Q: The target is a DUF2249 domain-containing protein from Cuniculiplasma.

Target sequence: MIEEDYRYISCGGDPLTYLKSAFKAMKIELEPGQEGRMLFMMEKFPYDRNIFSSLANQNAMDITKFEEKDGELTIEMVRNQQN

Starting minibinder: SKRKKKIEKLKELINKAESGDFTFEEYEKIADLVDEIVEGSKNKEAKRLFAQFLRELGEIIMKAGGKKDLKVKEKDAKILVSLLKEILKLLQEE

In silico complex, binder last:
């Protein structure tokens, strides 16, 4: 499992563009069938689950865990076997 | 080959980025070209460095408020160009 920790990045004016970059980077690093994990601070990326699901799907990944706890967001995903 | 042609274009763009003031949008176009080259590649190190490049570029754009037509500052450009040069070297060794 590849883990990327985004909890401590400096906030900027366009978190969505950064999020798009993070999901593409995860897709590039994962082999088909491999799992990944991303950690975020919820206040820095205040988006609904459907936004994260859409970004994962656009990068040939499916979300397998979406956990909100103590202001932190843990997302796990798997890269689709066909890509 | 189409792959060799894309790698030569990448080399040209890296040289121009190093000697000129590229915008964030221009670096994104370089990223698109690298993405085309690494698609189907078995070079995990090139992919890892490309993922790092994407994260660096995304962070710099986010800090600029998503204003992609701005010129990338010299210190950030050095980081981006250094990553691209390492990626190019790995892609040329394949």
């Amino acid at each position: 499992m590849i883990e990327e920790d985004y909890r401590y990045i400096s906030c900027g004016g366009d978190p969505l563009t950064y999020l798009k970059s993070a999901f593409k980077a995860m897709k590039i690093e994962l082999e088909p069938g491999q799992e990944g994990r991303m950690l975020f601070m919820m206040e820095k990326f205040p988006y609904d689950r459907n936004i994260f699901s859409s970004l994962a799907n656009q990068n040939a990944m499916d979300i397998t865990k979406f956990e909100e706890k103590d202001g932190e967001l843990t997302i796990e995903m798997v890269r689709n076997q066909q890509n | 080959s189409k792959r060799k042609k894309k790698i030569e274009k990448l080399k040209e763009l890296i040289n121009k980025a190093e000697s000129g003031d590229f915008t964030f949008e221009e670096y994104e176009k370089i990223a698109d070209l690298v993405d085309e080259i690494v698609e189907g590649s078995k070079n995990k190190e090139a992919k890892r460095l490309f993922a790092q490049f994407l994260r660096e570029l995304g962070e710099i754009i986010m800090k600029a408020g998503g204003k992609k037509d701005l010129k990338v500052k010299e210190k950030d450009a050095k980081i981006l160009v250094s990553l691209l040069k390492e990626i190019l070297k790995l892609l040329q060794e394949e």

A: All structures and binding effects discussed here are computed predictions, not measurements.

Q: Binder K16, in helix 1, has no stable contact with the target. If we make K16E, do we lose affinity?

A: No, predicted affinity is kept. E16 makes no stable contact either, which probably explains why reversing the charge matters little. The starting design remains the baseline.

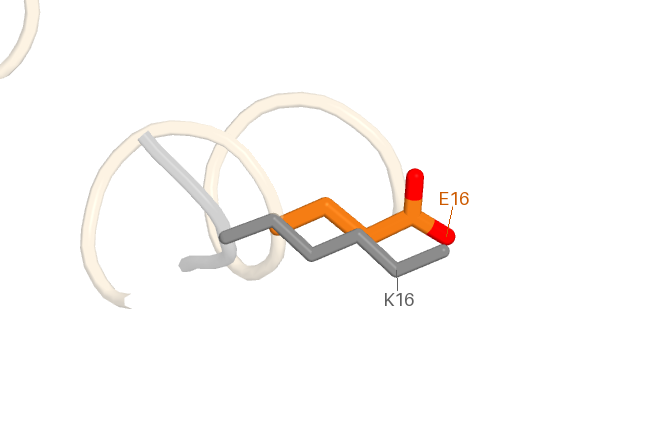
K16E, with the old side chain gray and the new one orange; target residues, blue in close-ups, are too distant to appear. Only one of the repeated predictions is pictured each time, with dashes for its possible hydrogen bonds; the text goes by what most predictions agree on, which may be fewer bonds.

Q: Binder loop residue G65 grazes target G13 and D14. Which binds more strongly, G65A or the baseline?

A: The baseline is predicted to bind more strongly, so it stays. A65 rests against target G13, but the loop may need glycine's backbone freedom more than that contact.

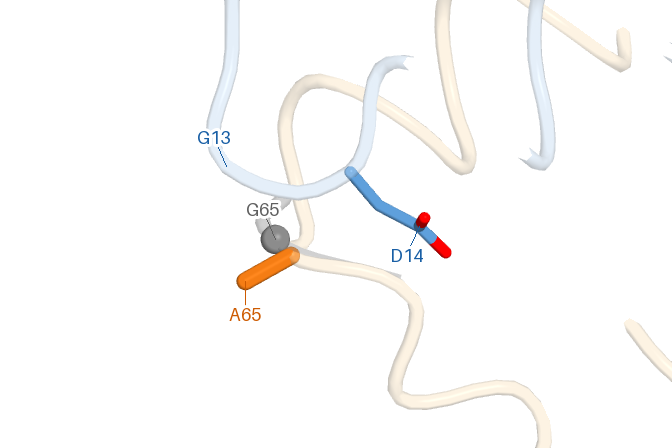
G65A with target G13 and D14.

Q: In binder helix 3, K47 lies against target I28, G58 skims Y18 and S21, E59 meets Y18, and I61 meets T17. How does K47I/G58P/E59L/I61V affect recognition?

A: Predicted recognition suffers badly, and the mutant is dropped. No reliable bound arrangement emerges. Proline could disrupt the helix, though its effect cannot be separated from the other edits.

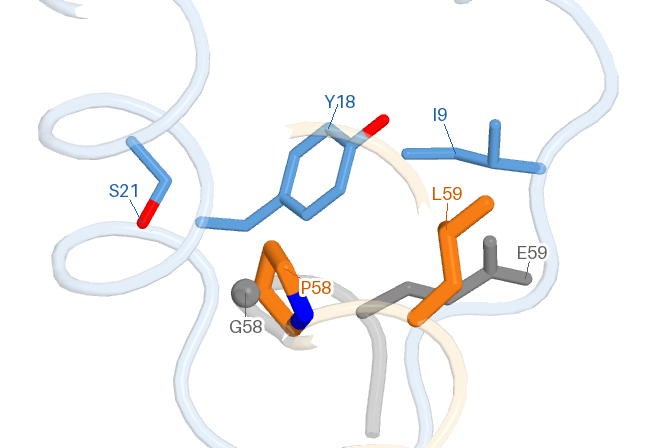
G58P and E59L with target I9, Y18 and S21.

Q: Binder K47 and F50 touch target I28, and G66 brushes D14. Binder R55 forms salt bridges with target E4 and E29 and touches Y6 and A25. Does K47Y/F50Y/R55Q/G66D make the binder stickier?

A: No, it is predicted to be far less sticky, so the baseline holds. The mutant cannot be placed confidently on the target. Removing a positive charge and adding a negative one near acidic target residues might contribute, but no edit is isolated.

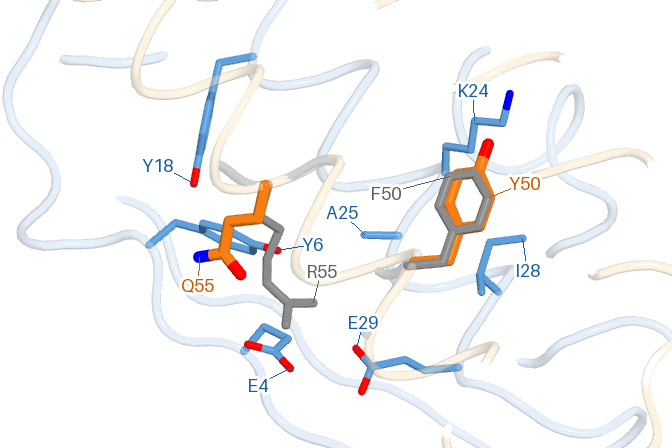
R55Q and F50Y, overlaid on the earlier design's pose, with target residues including E4, I28 and E29.

Q: Binder G66 only brushes target D14. How does G66Y bind compared with the baseline?

A: Much more weakly in the prediction, so glycine stays. Y66 presses against target D14 and T17, while binder M62 loses its packing on D14. The bulky ring may unsettle the loop and the fit beside it.

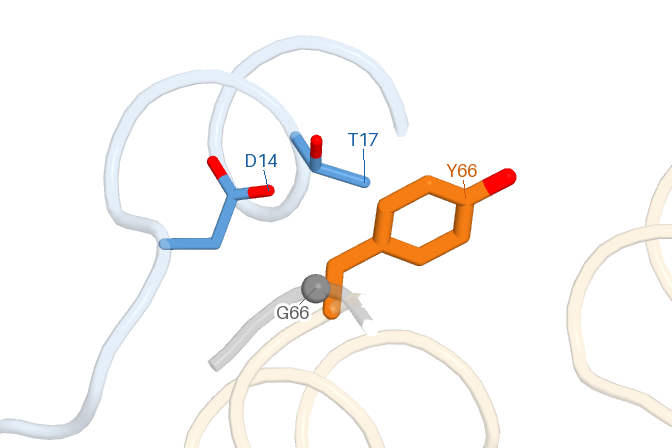
G66Y with target D14 and T17.

Q: Binder K63, in helix 3, lightly contacts target S10 and G12. Is K63H beneficial for engaging the target?

A: Yes, it is predicted to help, and this mutant becomes the baseline. H63 hydrogen-bonds to the backbone of target S10 and nestles against S10, C11 and G12. A compact ring with polar nitrogens seems to suit this target loop better than flexible lysine.

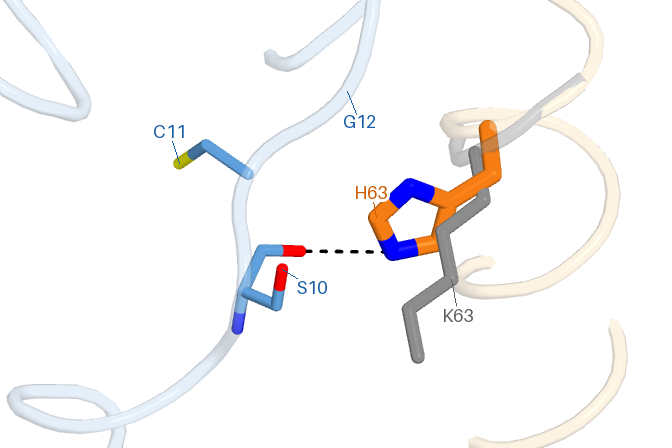
K63H with target S10, C11 and G12.

Q: Binder E59, a helical turn away, rests on target Y18. Does E59Y cost affinity?

A: No, predicted affinity rises, and Y59 joins H63 in the baseline. The partner is still target Y18, so the gain probably reflects an aromatic ring offering it a better packing surface than charged glutamate does.

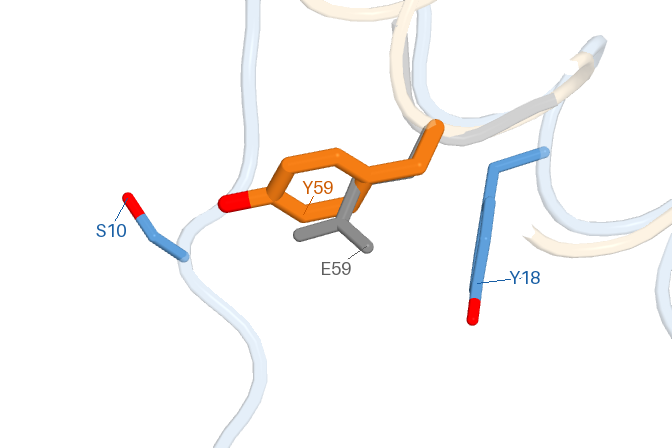
E59Y with target S10 and Y18.

Q: Binder D35, in helix 2, forms a salt bridge with target K24. Binder I7 and E12 in helix 1 and K67 in a loop have no lasting target contacts. How does I7L/E12K/D35S/K67R rank against the baseline?

A: They look equivalent in the prediction, so nothing is carried forward. S35 gives up the bridge and just reaches target I28, while the other edited residues remain off the interface. The bridge appears dispensable.

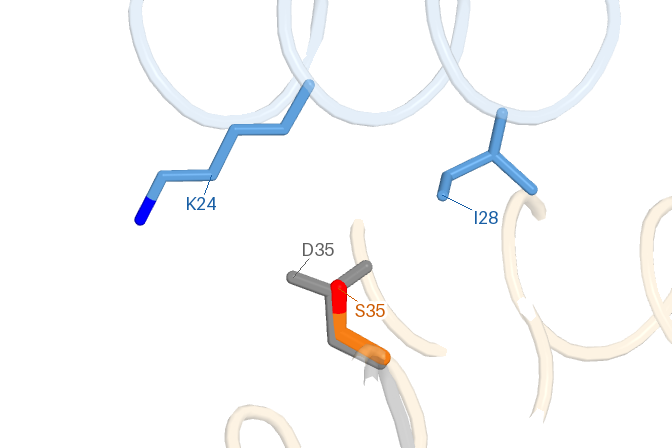
D35S from the combined mutant, with target K24 and I28.

Q: What does D35S alone do to recognition, given that same bridge to target K24?

A: Predicted recognition is essentially unchanged, and the baseline keeps D35. S35 again grazes target I28, and binder E39 gains a salt bridge with target R79. That may compensate, or the original bridge may simply be worth little.

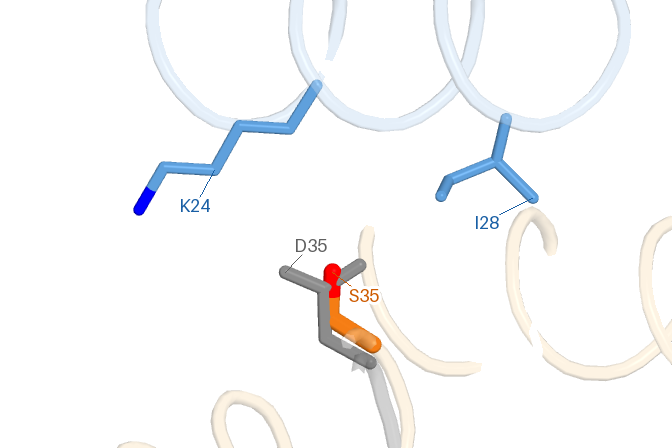
D35S with target K24 and I28.

Q: Binder H63 sits against target S10, C11 and G12, hydrogen-bonding to the S10 backbone. Does H63N make the binder stickier?

A: No, it is modelled as less sticky, so histidine stays. N63 hydrogen-bonds to the backbone of target G12 but loses the packing. With both lysine and asparagine falling short, the ring's fit seems to matter beyond hydrogen bonding alone.

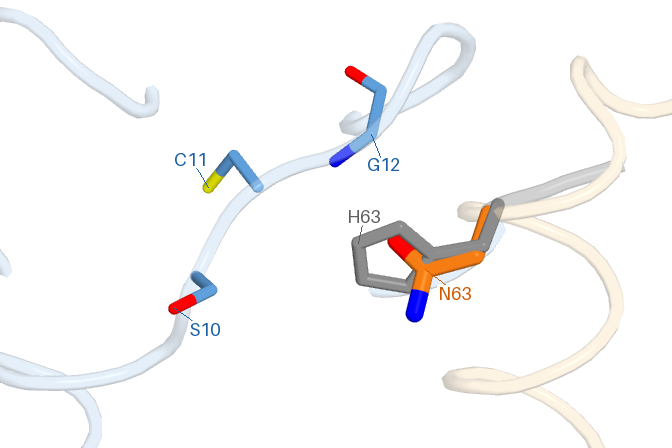
H63N with target S10, C11 and G12.

Q: Binder K47 leans on target I28. How does K47W bind relative to the baseline?

A: Its predicted binding is far weaker, and lysine is retained. W47 makes only glancing contact with target I28 and E31. Lysine's slender chain can probably lie along I28 in a way that a broad, rigid ring cannot.

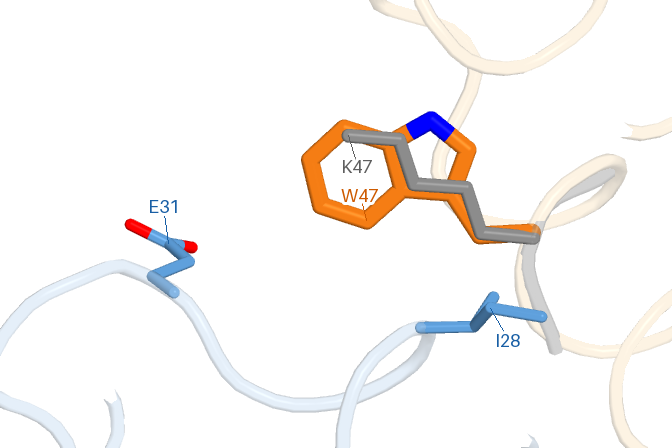
K47W with target I28 and E31.

Q: Binder K44, in helix 3, is just within reach of target E31. Can K44R be regarded as beneficial?

A: No, it is predicted to be inconsequential, and the baseline stands. R44 keeps the positive charge and the same marginal contact, so it apparently offers nothing new.

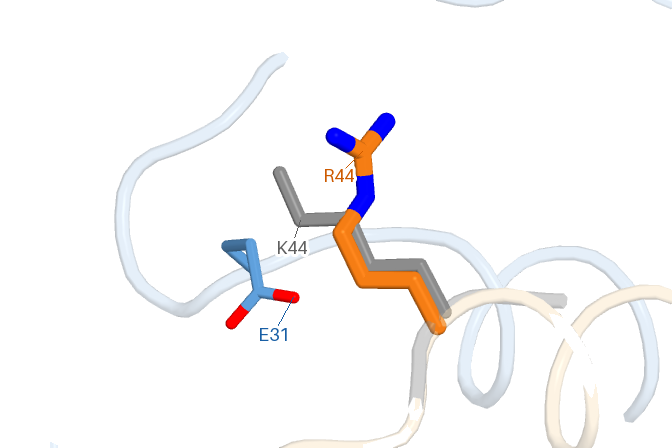
K44R with target E31.

Q: Binder D32, in helix 2, faintly contacts target K24. If we make D32K, do we lose affinity?

A: No, computed affinity holds, and the baseline is unchanged. K32 has no persistent target contact, suggesting that the original touch contributes little.

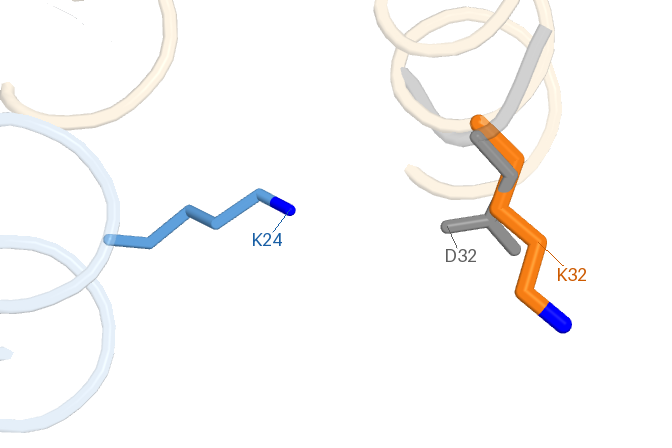
D32K with target K24.

Q: Binder D35 pairs with target K24, R48 grazes E29, and Y59 rests on Y18. Binder R55 bridges to target E4 and E29 while touching Y6 and A25. Which binds more strongly, D35A/R48H/R55E/Y59F or the baseline?

A: Neither, by prediction, so the baseline stays. A35 loses the bridge, H48 hydrogen-bonds to target E29, and F59 contacts target I9 and Y18. E55 still touches target Y6 and A25 and hydrogen-bonds to Y6, but puts its negative charge near E4. Binder H63 also loses packing against target S10. Gains may offset losses, so this does not show that R55E alone is harmless.

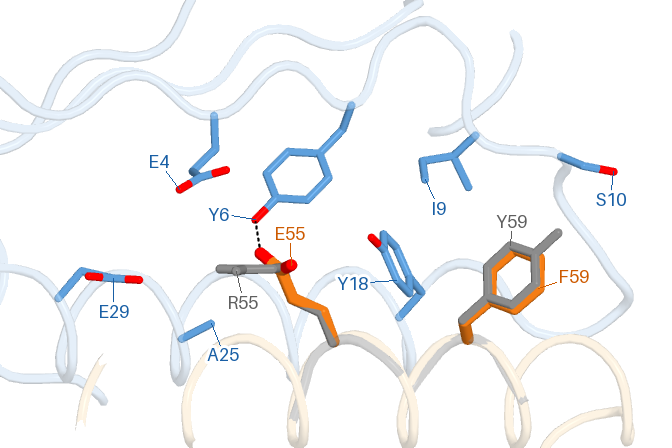
R55E and Y59F with target residues including E4, Y6, I9, Y18 and E29.

Q: With binder Y59 lying against target Y18, can you help me understand how Y59V affects recognition?

A: Predicted recognition suffers greatly, so tyrosine stays. V59 still touches target Y18, but binder H63 loses its packing against target C11 and G12. Valine is short, branched and less comfortable in helices, and may shift this part of the interface. Hydrophobicity alone seems insufficient here.

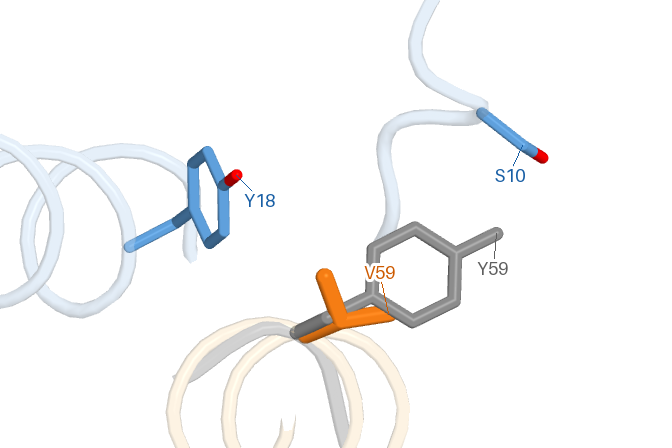
Y59V with target S10 and Y18.

Q: Along binder helix 3, R48 skims target E29, F50 contacts I28, A51 sits against A25 and E29, and L54 meets K24. Is R48K/F50I/A51E/L54F stickier?

A: No, it is predicted to be far less sticky and is set aside. Its placement on the target is uncertain. Glutamate at 51 could crowd target A25 and repel E29, and phenylalanine at 54 adds bulk, but neither can be blamed individually.

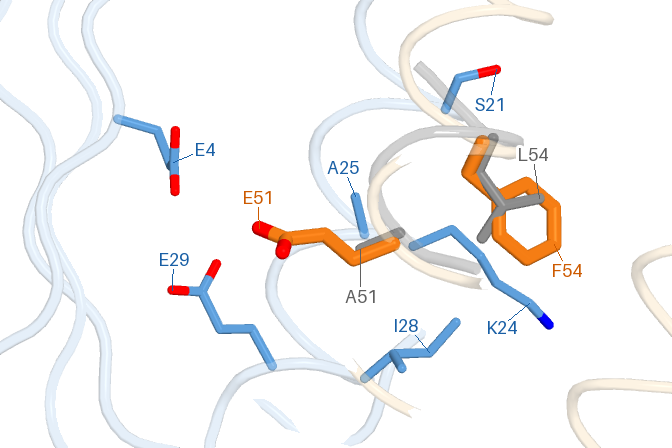
A51E and L54F with target residues including K24, A25 and E29.

Q: Binder K47 contacts target I28, Y59 contacts Y18, and G58 brushes T17, Y18 and S21. Binder M62 lies against target C11, G12, D14, P15 and Y18, with backbone hydrogen bonds to G13 and D14. How does K47L/G58N/Y59L/M62T bind by comparison?

A: Far more weakly, according to the prediction, and the baseline is kept. There is no dependable complex from which to read new contacts. Threonine lacks methionine's reach, leucine removes the ring at 59, and asparagine may crowd position 58; any of these could contribute.

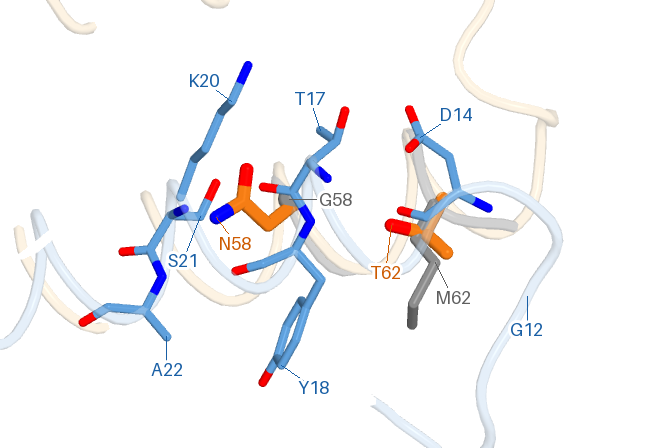
M62T and G58N, overlaid on the earlier design's pose, with target residues including G12, D14, Y18 and S21.

Q: Binder K4, in helix 1, has no stable target contact, while D35 pairs with target K24, F50 touches I28, and I61 touches T17. Is K4E/D35S/F50H/I61H beneficial for engagement?

A: Yes, predicted engagement improves, and all these edits enter the baseline. H50 and H61 keep their predecessors' partners, S35 grazes target I28, and binder E4 stays off the interface. Binder V38 now packs against target I28, and salt bridges form from binder E39 to target R79 and from binder K47 to target E31. Meanwhile, binder M62 loses its packing on target G12 and its backbone bond to G13, and binder H63 loses packing on target S10.

The binder may be settling differently, favoring the region around target I28. D35S alone yields the R79 bridge without a predicted gain, so that bridge is unlikely to be the whole explanation, and no single edit earns the credit.

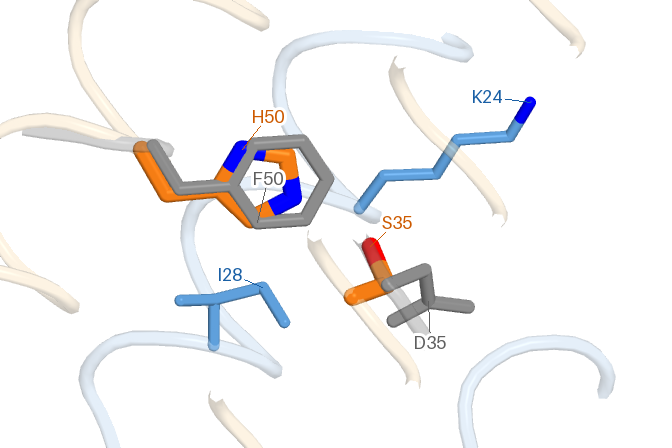
D35S and F50H with target K24 and I28.

Q: Which design comes out best overall?

A: The one carrying K4E/D35S/F50H/E59Y/I61H/K63H. It is predicted to bind far better than the starting design, with a confidently modelled interface.

Its sequence: SKREKKIEKLKELINKAESGDFTFEEYEKIADLVSEIVEGSKNKEAKRLHAQFLRELGYIHMHAGGKKDLKVKEKDAKILVSLLKEILKLLQEE

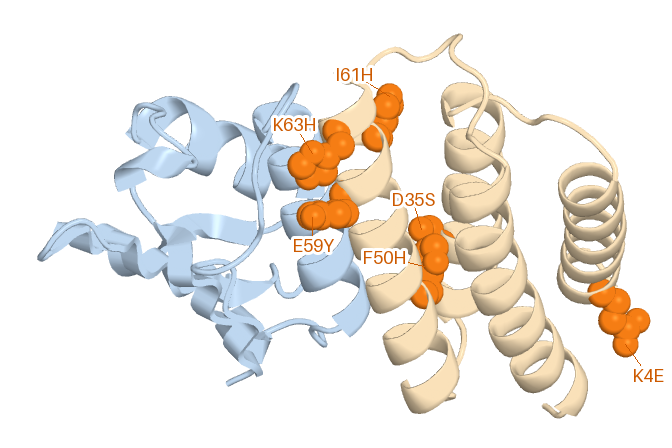
The final complex, with the target pale blue, the binder pale orange, and side chains that differ from the start as orange spheres.

Q: What does this target want from a binder?

A: The predictions favor an interface carried by binder helix 3. The clearest preferences are an aromatic ring at 59, with tyrosine best supported, against target Y18, and histidine at 63 against target S10 and C11. Between them, binder M62 reaches target C11, D14, P15 and Y18, although the need for methionine is never tested alone.

Elsewhere on that helix, the best design keeps small A51 and hydrophobic L54 against target A25, and R55 paired with target E4 and E29, though a combination lacking that arginine fares about as well as its baseline. Binder V38, H50 and slender K47 gather around target I28, with K47 also pairing with target E31, and binder H61 meets target T17. The histidines at 50 and 61 are supported only as part of a group, while the charges at binder 16, 32 and 35 seem to matter little.

The predictions disfavor tryptophan at binder 47, valine at 59, asparagine at 63, and enlarging the loop glycines as in G65A or G66Y. Proline at 58 and glutamate at 51 are chemically suspect too, but appear only alongside other edits.